The target is an SH3 domain-containing protein from Pseudonocardiaceae.

Target sequence: MESSRIFAALGTVAAVLTWVNPPVAVAEPAGKEVPAAAACRQHAHSAKDPFNNGYPSKGSVPVRSAGPYADCRIDGYIDDSTRLHYHCYTTNDHGNTWTWVRVVGENIAGWVWDNNLKGNGSAVRC

Starting nanobody, numbered sequentially along the chain: EVQLVESGGGTVQPGGSLRLSCEVSGTDIRILAMGWDRQAPGKQRELVATITSDDFIYYADSVKGRFAISRDKDKNTVYLEMNNLKPEDTAVYYCDVLYINLRTGRKRQSWGQGTQVTVSS

The two are predicted to dock like this:
């Protein structure tokens, strides 16, 4: 059988790569609990908490600047060596708490689910 | 399950003082912060003051220097001493608690039913 390297391998590889890329979404409260009508939306935040020695509690943690929901777009990932300023926390309308963090010394900021933060994020409400 | 029992509201004249208290009880919880919100008629609820379990204190700008938050760790009780009260301080004051549910590992927030504070001449 010449060409056992089937054309389906090309299509299969592309499809597999697309679905394997977001392993971090499993580390948050399931976005599948979010009703479609209550999808991603922004919450107010400000730098109320002075705590600037926070860290992610896992090796790859999504950061979402558009809102404190698992179905908000991921703007980037941070790891457990990334030092954070915890600004304040909010509770989304699913009852999950999220902290707005800023990477110390960098212009990278956004919401992180509190269970992915050491110390469970900020204790100061936004 | 968490229960919050508030007390100390009432009516005072401008310049007067009140002390609110709130006792937090529940099983399998670790308290992270306690605080006070308020909601005046026709306004949105606002954070007034928070004290964290490591004694960091936040005050809203409108109450700094007039209000003092404190806690009694042995009783899981938070206090708000309100001095030099003004008519704009008239609101329903809600105790709030931030805690870890030790059974689920999740951070949760709960509020009390509120106590009325009225400042009128």
């Amino acid at each position: 059988m010449e060409s056992s390297r089937i054309f389906a391998a090309l299509g299969t590889v592309a499809a597999v790569l697309t679905w394997v890329n977001p392993p971090v979404a499993v580390a948050e409260p399931a976005g599948k609990e979010v009703p479609a009508a209550a999808a991603c939306r922004q919450h107010a935040h400000s730098a109320k908490d002075p705590f600037n020695n926070g860290y992610p509690s896992k090796g790859s943690v999504p950061v979402r600047s558009a809102g404190p929901y698992a179905d908000c777009r991921i703007d980037g990932y941070i790891d457990d060596s990334t030092r954070l300023h915890y600004h304040c926390y909010t509770t989304n309308d699913h009852g999950n708490t999220w902290t707005w963090v800023r990477v110390v010394g960098e212009n990278i900021a956004g919401w992180v689910w509190d269970n992915n933060l050491k110390g469970n994020g900020s204790a100061v409400r936004c | 399950e968490v229960q919050l029992v508030e007390s100390g509201g009432g009516t005072v004249q401008p310049g007067g003082s009140l002390r609110l208290s709130c006792e937090v009880s529940g099983t399998d919880i670790r308290i992270l912060a306690m605080g006070w919100d308020r909601q005046a008629p026709g306004k949105q609820r606002e954070l007034v003051a928070t004290i964290t379990s490591d004694d960091f204190i936040y005050y809203a700008d409108s109450v700094k220097g007039r209000f003092a938050i404190s806690r009694d760790k042995d009783k899981n009780t938070v206090y708000l001493e309100m001095n030099n009260l003004k008519p704009e301080d008239t609101a329903v004051y809600y105790c709030d608690v931030l805690y870890i549910n030790l059974r689920t590992g999740r951070k949760r927030q709960s509020w009390g039913q509120g106590t009325q504070v009225t400042v009128s001449s």

All structures and binding changes here are computed predictions, with nothing measured in the lab.

The first variant replaces a CDR3 lysine, K107H, and predicted affinity is much lower. K107 forms a salt bridge with target D114, hydrogen-bonds to the backbone of N120 and S122, and packs against T97, D114 and N120. Histidine is shorter and mostly uncharged, so it probably cannot stand in for that long, positive side chain. The variant has no reliable pose, and the starting design remains the incumbent.

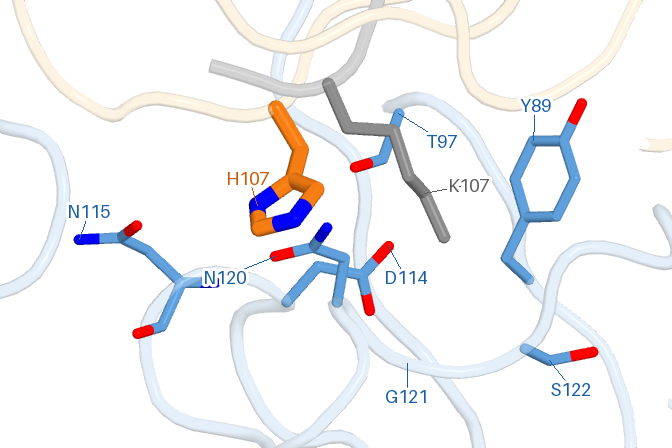
K107H near target D114, N120 and S122, with the old side chain gray, the new one orange and target residues blue. Only one of the repeated predictions is pictured each time, with dashes for its possible hydrogen bonds; the text counts only contacts that most of the models share.

Pairing Y58N in CDR2 with L98F in CDR3 makes a far poorer predicted binder. In the incumbent, Y58 rests against target K48, and L98 against target Y89 and A123. One replacement removes a ring and the other adds one, but with no trustworthy pose, their effects cannot be separated.

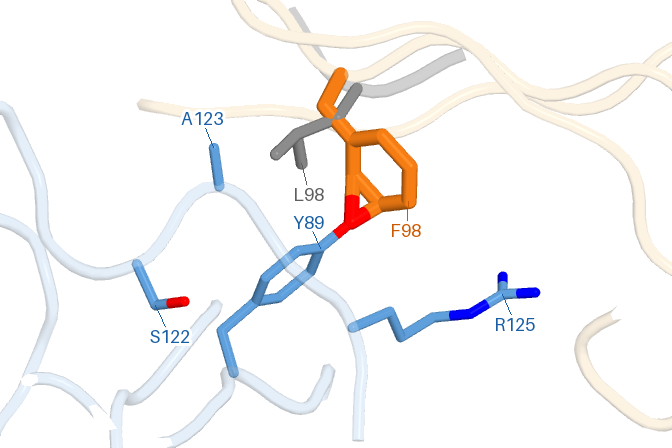
L98F beside target Y89, S122, A123 and R125.

With A33N in CDR1, predicted affinity is much lower. The alanine only grazes target A123, and the variant cannot be placed with confidence. A light contact may mean there is little room, leaving a larger, polar asparagine nowhere to go.

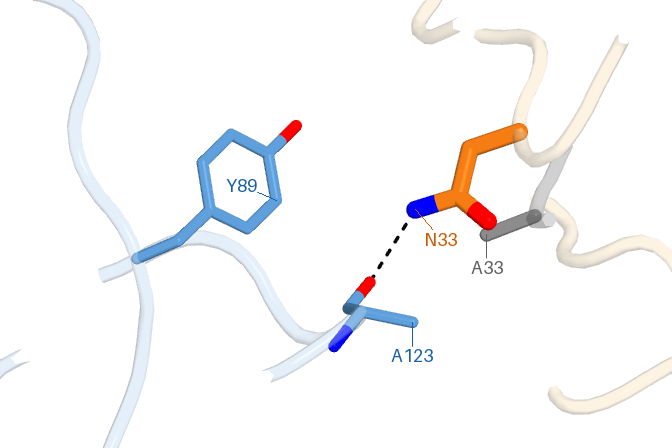
A33N near target Y89 and A123.

L98M also gives much lower predicted affinity, with no dependable pose. Methionine is hydrophobic like leucine, but unbranched and more flexible. The patch formed by target Y89 and A123 seems to need a particular shape as well as a nonpolar partner.

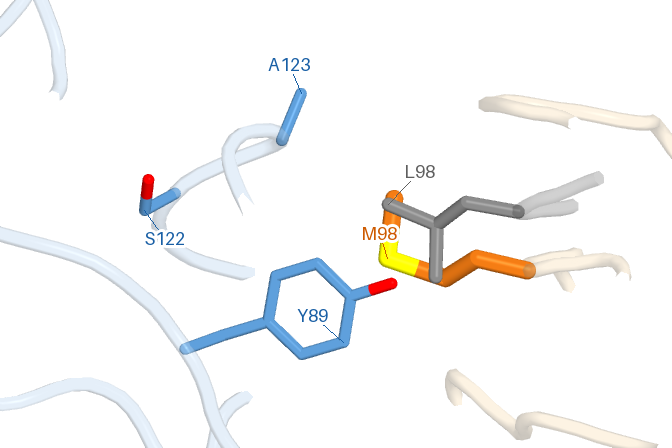
L98M with target Y89, S122 and A123.

T50L in CDR2 and R106L in CDR3 together make a poorer predicted binder. Position 50 goes from no stable contact to brushing target R125. At 106, arginine's hydrogen bond to target N96 gives way to leucine packing on target W113 and N115. The new packing may not repay the lost bond, though either replacement could be responsible.

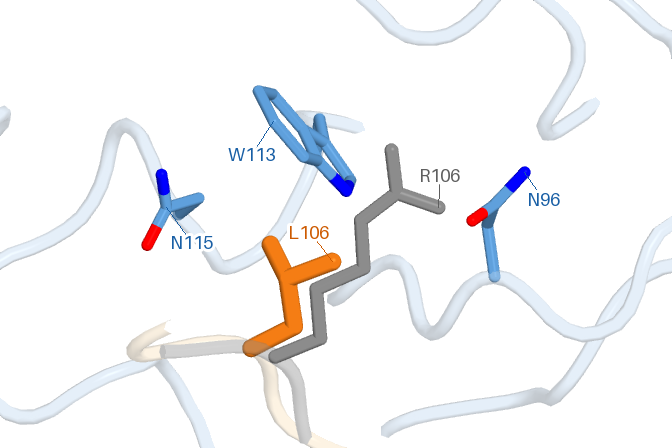
R106L near target N96, W113 and N115.

Y58A leaves predicted affinity lower. Tyrosine's ring can lie along the hydrocarbon stem of a lysine, and Y58 packs on target K48, whereas alanine makes no lasting contact. The binder's K107 gains a backbone hydrogen bond to target T97, apparently too little to compensate.

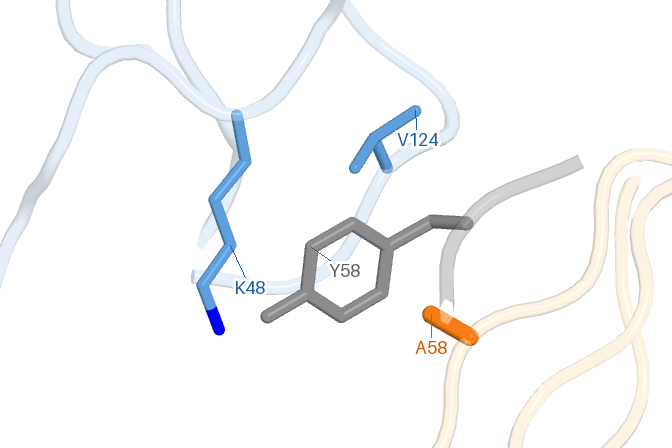
Y58A with target K48 and V124.

For R108Q in CDR3, predicted affinity is higher. The arginine hydrogen-bonds to the backbone of target G95, while the glutamine just skims target T97. Giving up a hydrogen bond does not explain a gain, so the contacts leave the reason open. The variant becomes the incumbent, and R108Q is carried forward.

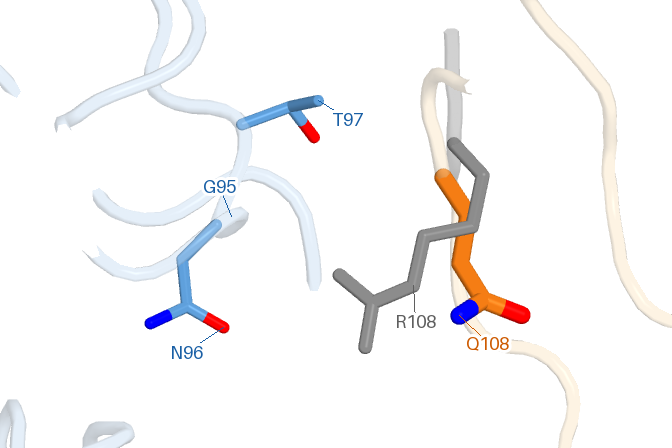
R108Q beside target G95, N96 and T97.

Adding M34L in CDR1 and D96S in CDR3 yields a better predicted binder. Neither residue at 34 holds a contact with the target, and serine gives up the salt bridge between D96 and target R125. Elsewhere, binder Y58 gains packing on target V124, and binder K107 on target Y89. The binder's Q109 trades its hydrogen bond to target T91 for one to R125, while binder R106 and W111 stop packing on target W113 and T91, respectively.

The gain may come from this resettling of the interface, but neither replacement can be credited alone. Both join R108Q in the new incumbent.

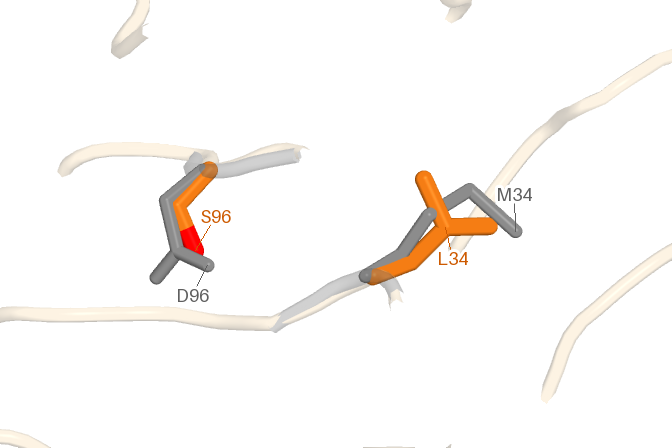
D96S and M34L, with the old binder laid onto the new pose and no target residue close enough to draw.

F56M, in CDR2, is a much poorer predicted binder than this incumbent. The phenylalanine packs on target P50 and V124, and methionine touches target F51 instead. A broad ring probably covers the proline and valine in a way that a thin, flexible chain does not.

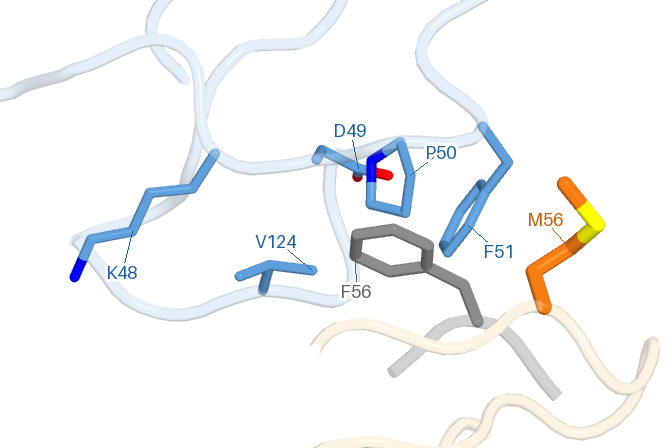
F56M near target P50, F51 and V124.

Predicted affinity is far lower when L98M is combined with I100L. The incumbent's L98 contacts target Y89 and A123, and its I100 contacts target N120, but the variant has no credible pose. L98M was already damaging alone in the starting design, so this says little about I100L.

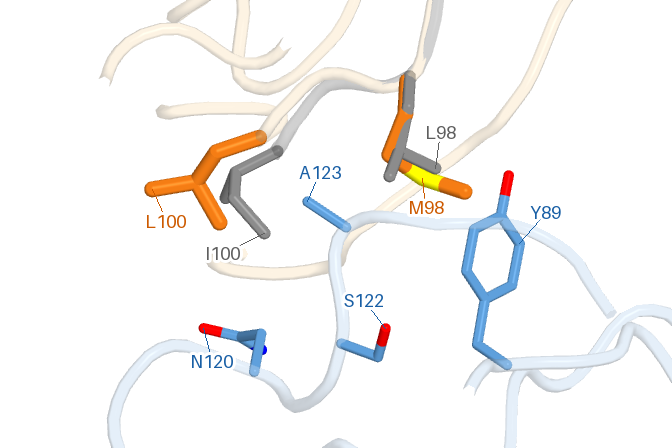
L98M and I100L laid onto the incumbent's pose, with target Y89, N120, S122 and A123.

F56P with R106L makes a much poorer predicted binder. Proline loses the packing on target P50 and V124, and may also constrain the CDR2 backbone. Leucine at 106 again exchanges the hydrogen bond to target N96 for contact with target W113. Losing the ring at 56 could be enough, judging by F56M, but R106L may contribute.

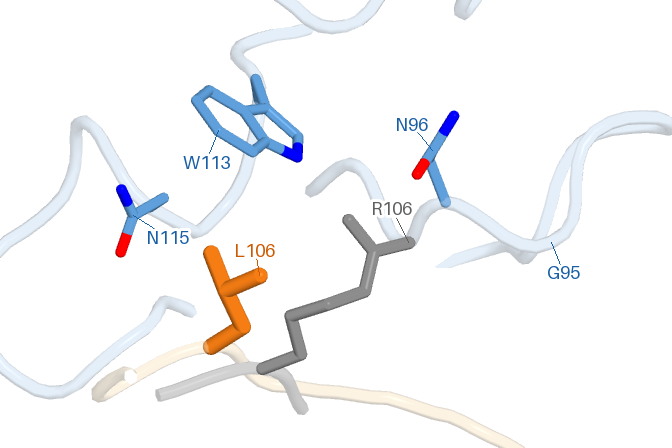
R106L beside target G95, N96, W113 and N115.

After T52F in CDR2, predicted affinity is much lower. The small threonine sits against target A123, and with phenylalanine no convincing pose emerges. As with A33N, the likely trouble is extra bulk where the target's alanine comes close.

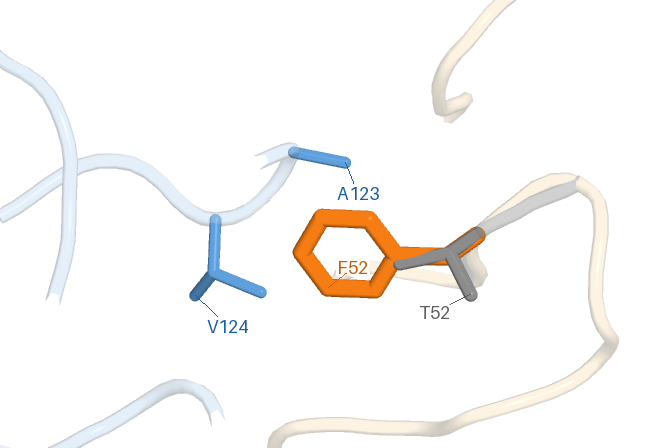
T52F laid onto the incumbent's pose, near target A123 and V124.

The variant carrying L98W and K107M is a far poorer predicted binder, and its placement is uncertain. Tryptophan brings a large double ring to leucine's spot by target Y89 and A123. Methionine keeps much of lysine's length, but lacks the amine needed for the salt bridge to target D114 and the bonds to the N120 and S122 backbone. Either change could account for the drop.

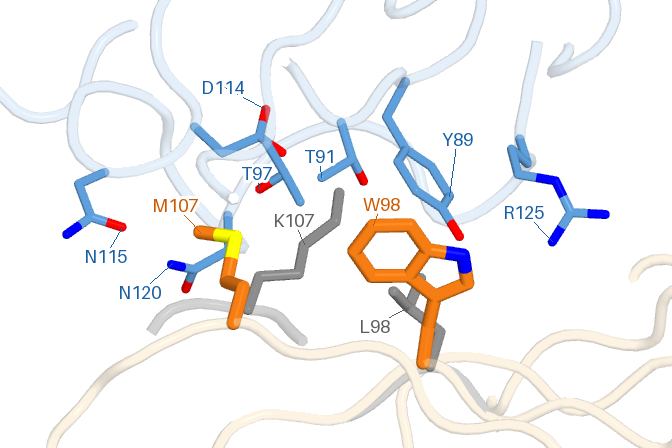
K107M and L98W laid onto the incumbent's pose, with target residues including Y89, D114 and N120.

F56W and Y58D together give much lower predicted affinity. Locally, both look reasonable: tryptophan keeps the packing on target P50 and V124, and aspartate forms a salt bridge with target K48. However, the tyrosine's packing on K48 and V124 is gone, and binder Q109 loses its hydrogen bonds to target Y89 and R125. New bonds from binder Q109 to target T91, and from the binder's G105 backbone to target N120, do not rescue the variant. An exposed salt bridge may be a weak substitute for ring packing, although the tryptophan could also be at fault.

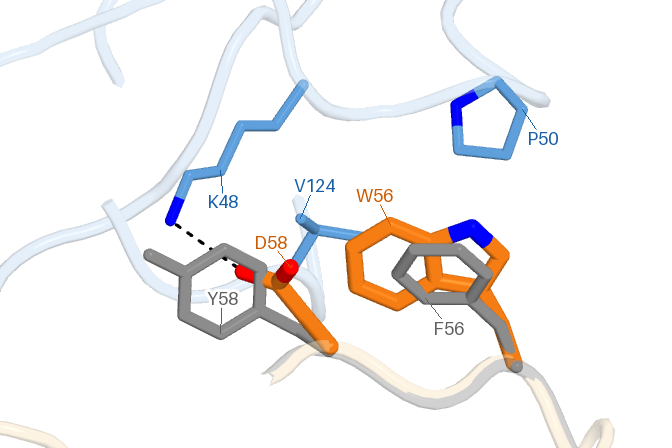
F56W and Y58D by target K48, P50 and V124, with the old binder laid onto the new pose.

Combining L98G with R106T produces a much poorer predicted binder. Glycine loses target A123 and hardly meets Y89, while threonine drops the bond to target N96 and only brushes N115 and N120. The pose shifts, and binder T52, Y58 and Q109 lose their contacts with target A123, V124 and R125, respectively. The damage thus extends well beyond the replaced residues.

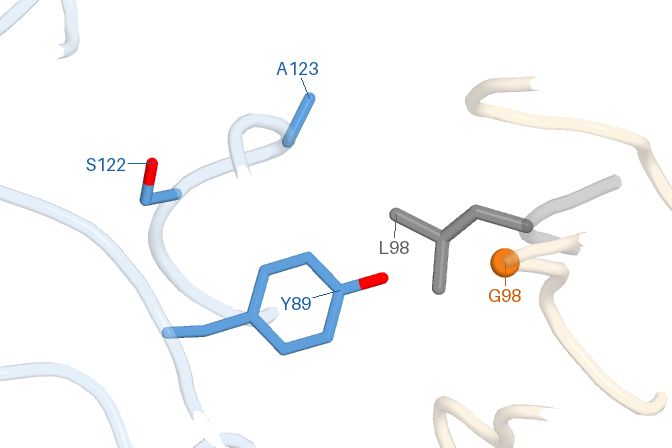
L98G near target Y89, S122 and A123.

With F56K, predicted affinity is lower. Like methionine, lysine leaves target P50 and V124 for F51. Binder Y58 picks up P50, but binder L47 loses its packing on target R125 and binder T52 comes away from target A123. Again, a flexible chain seems unable to do the ring's job.

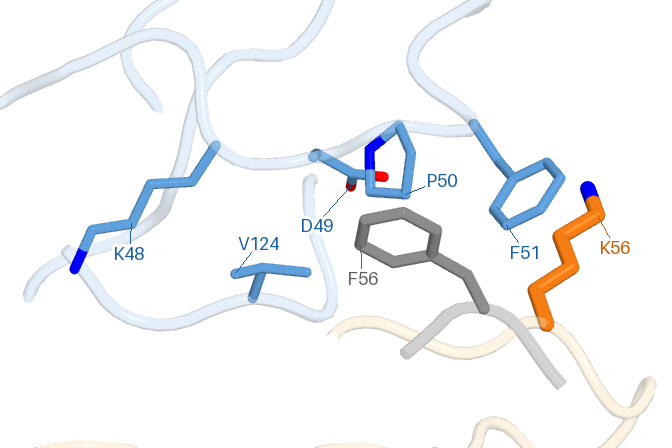
F56K with target P50, F51 and V124.

L98G on its own is a much poorer predicted binder. Only a faint contact with target Y89 remains at this position, and binder T52, Y58 and Q109 lose the same contacts as in the pairing with R106T. Removing the leucine is therefore enough to cause those losses, which suggests it helps seat the neighboring interface.

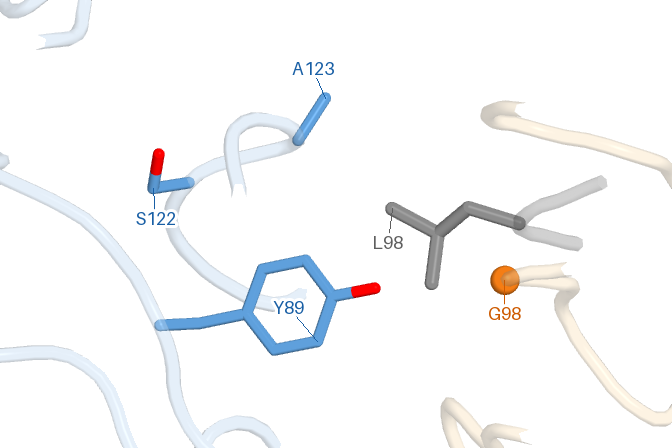
L98G beside target Y89, S122 and A123.

L98F alone gives far lower predicted affinity and no reliable pose. Phenylalanine's rigid ring probably fits poorly where leucine meets target Y89 and A123. This replacement may likewise have been enough to undo its earlier pairing with Y58N.

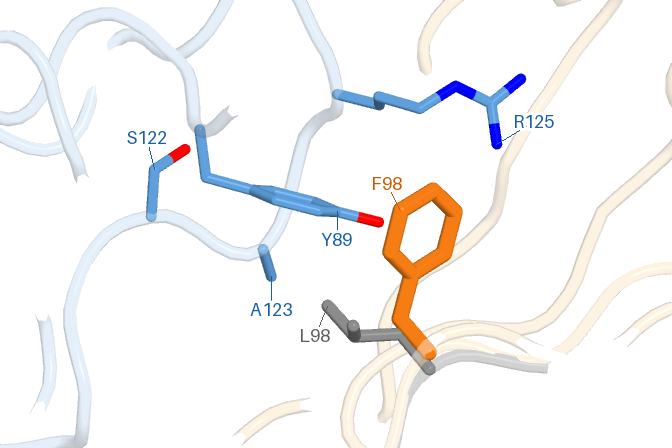
L98F laid onto the incumbent's pose, with target Y89, S122, A123 and R125.

The best design overall carries M34L, D96S and R108Q. It is a much better predicted binder than the starting nanobody, though its modelled interface is only moderately confident.

Final sequence: EVQLVESGGGTVQPGGSLRLSCEVSGTDIRILALGWDRQAPGKQRELVATITSDDFIYYADSVKGRFAISRDKDKNTVYLEMNNLKPEDTAVYYCSVLYINLRTGRKQQSWGQGTQVTVSS

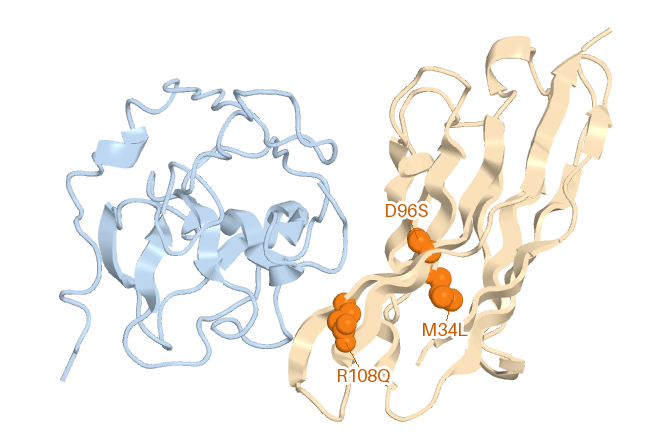
The final complex, with the target pale blue, the binder pale orange and side chains that differ from the start as orange spheres.

The predictions favor a binder that holds the target's loop from N120 to R125 and the surfaces around it. In CDR3, they favor lysine at 107, whose charge suits target D114 and whose reach extends to the N120 and S122 backbone. At 98 they favor leucine against target Y89 and A123, since glycine, methionine and phenylalanine each lower predicted affinity sharply. In CDR2, they favor phenylalanine at 56 on target P50 and V124, and tyrosine at 58 on target K48 and V124. Binder positions 33 and 52, both near target A123, appear to need small side chains.

The best model also meets target R125 with a salt bridge from framework D37, packing from L47 and a hydrogen bond from Q109, and it keeps binder I100 on target N120 and binder R106 on target N96. Evidence for these is thinner, as none is replaced alone. Glutamine is favored over arginine at 108, and L34 with S96 is favored as a pair, even at the cost of a salt bridge.

On these predictions, the things to avoid are crowding target A123, removing the positive charge at 107, reshaping L98, and trading the CDR2 rings for small or flexible side chains.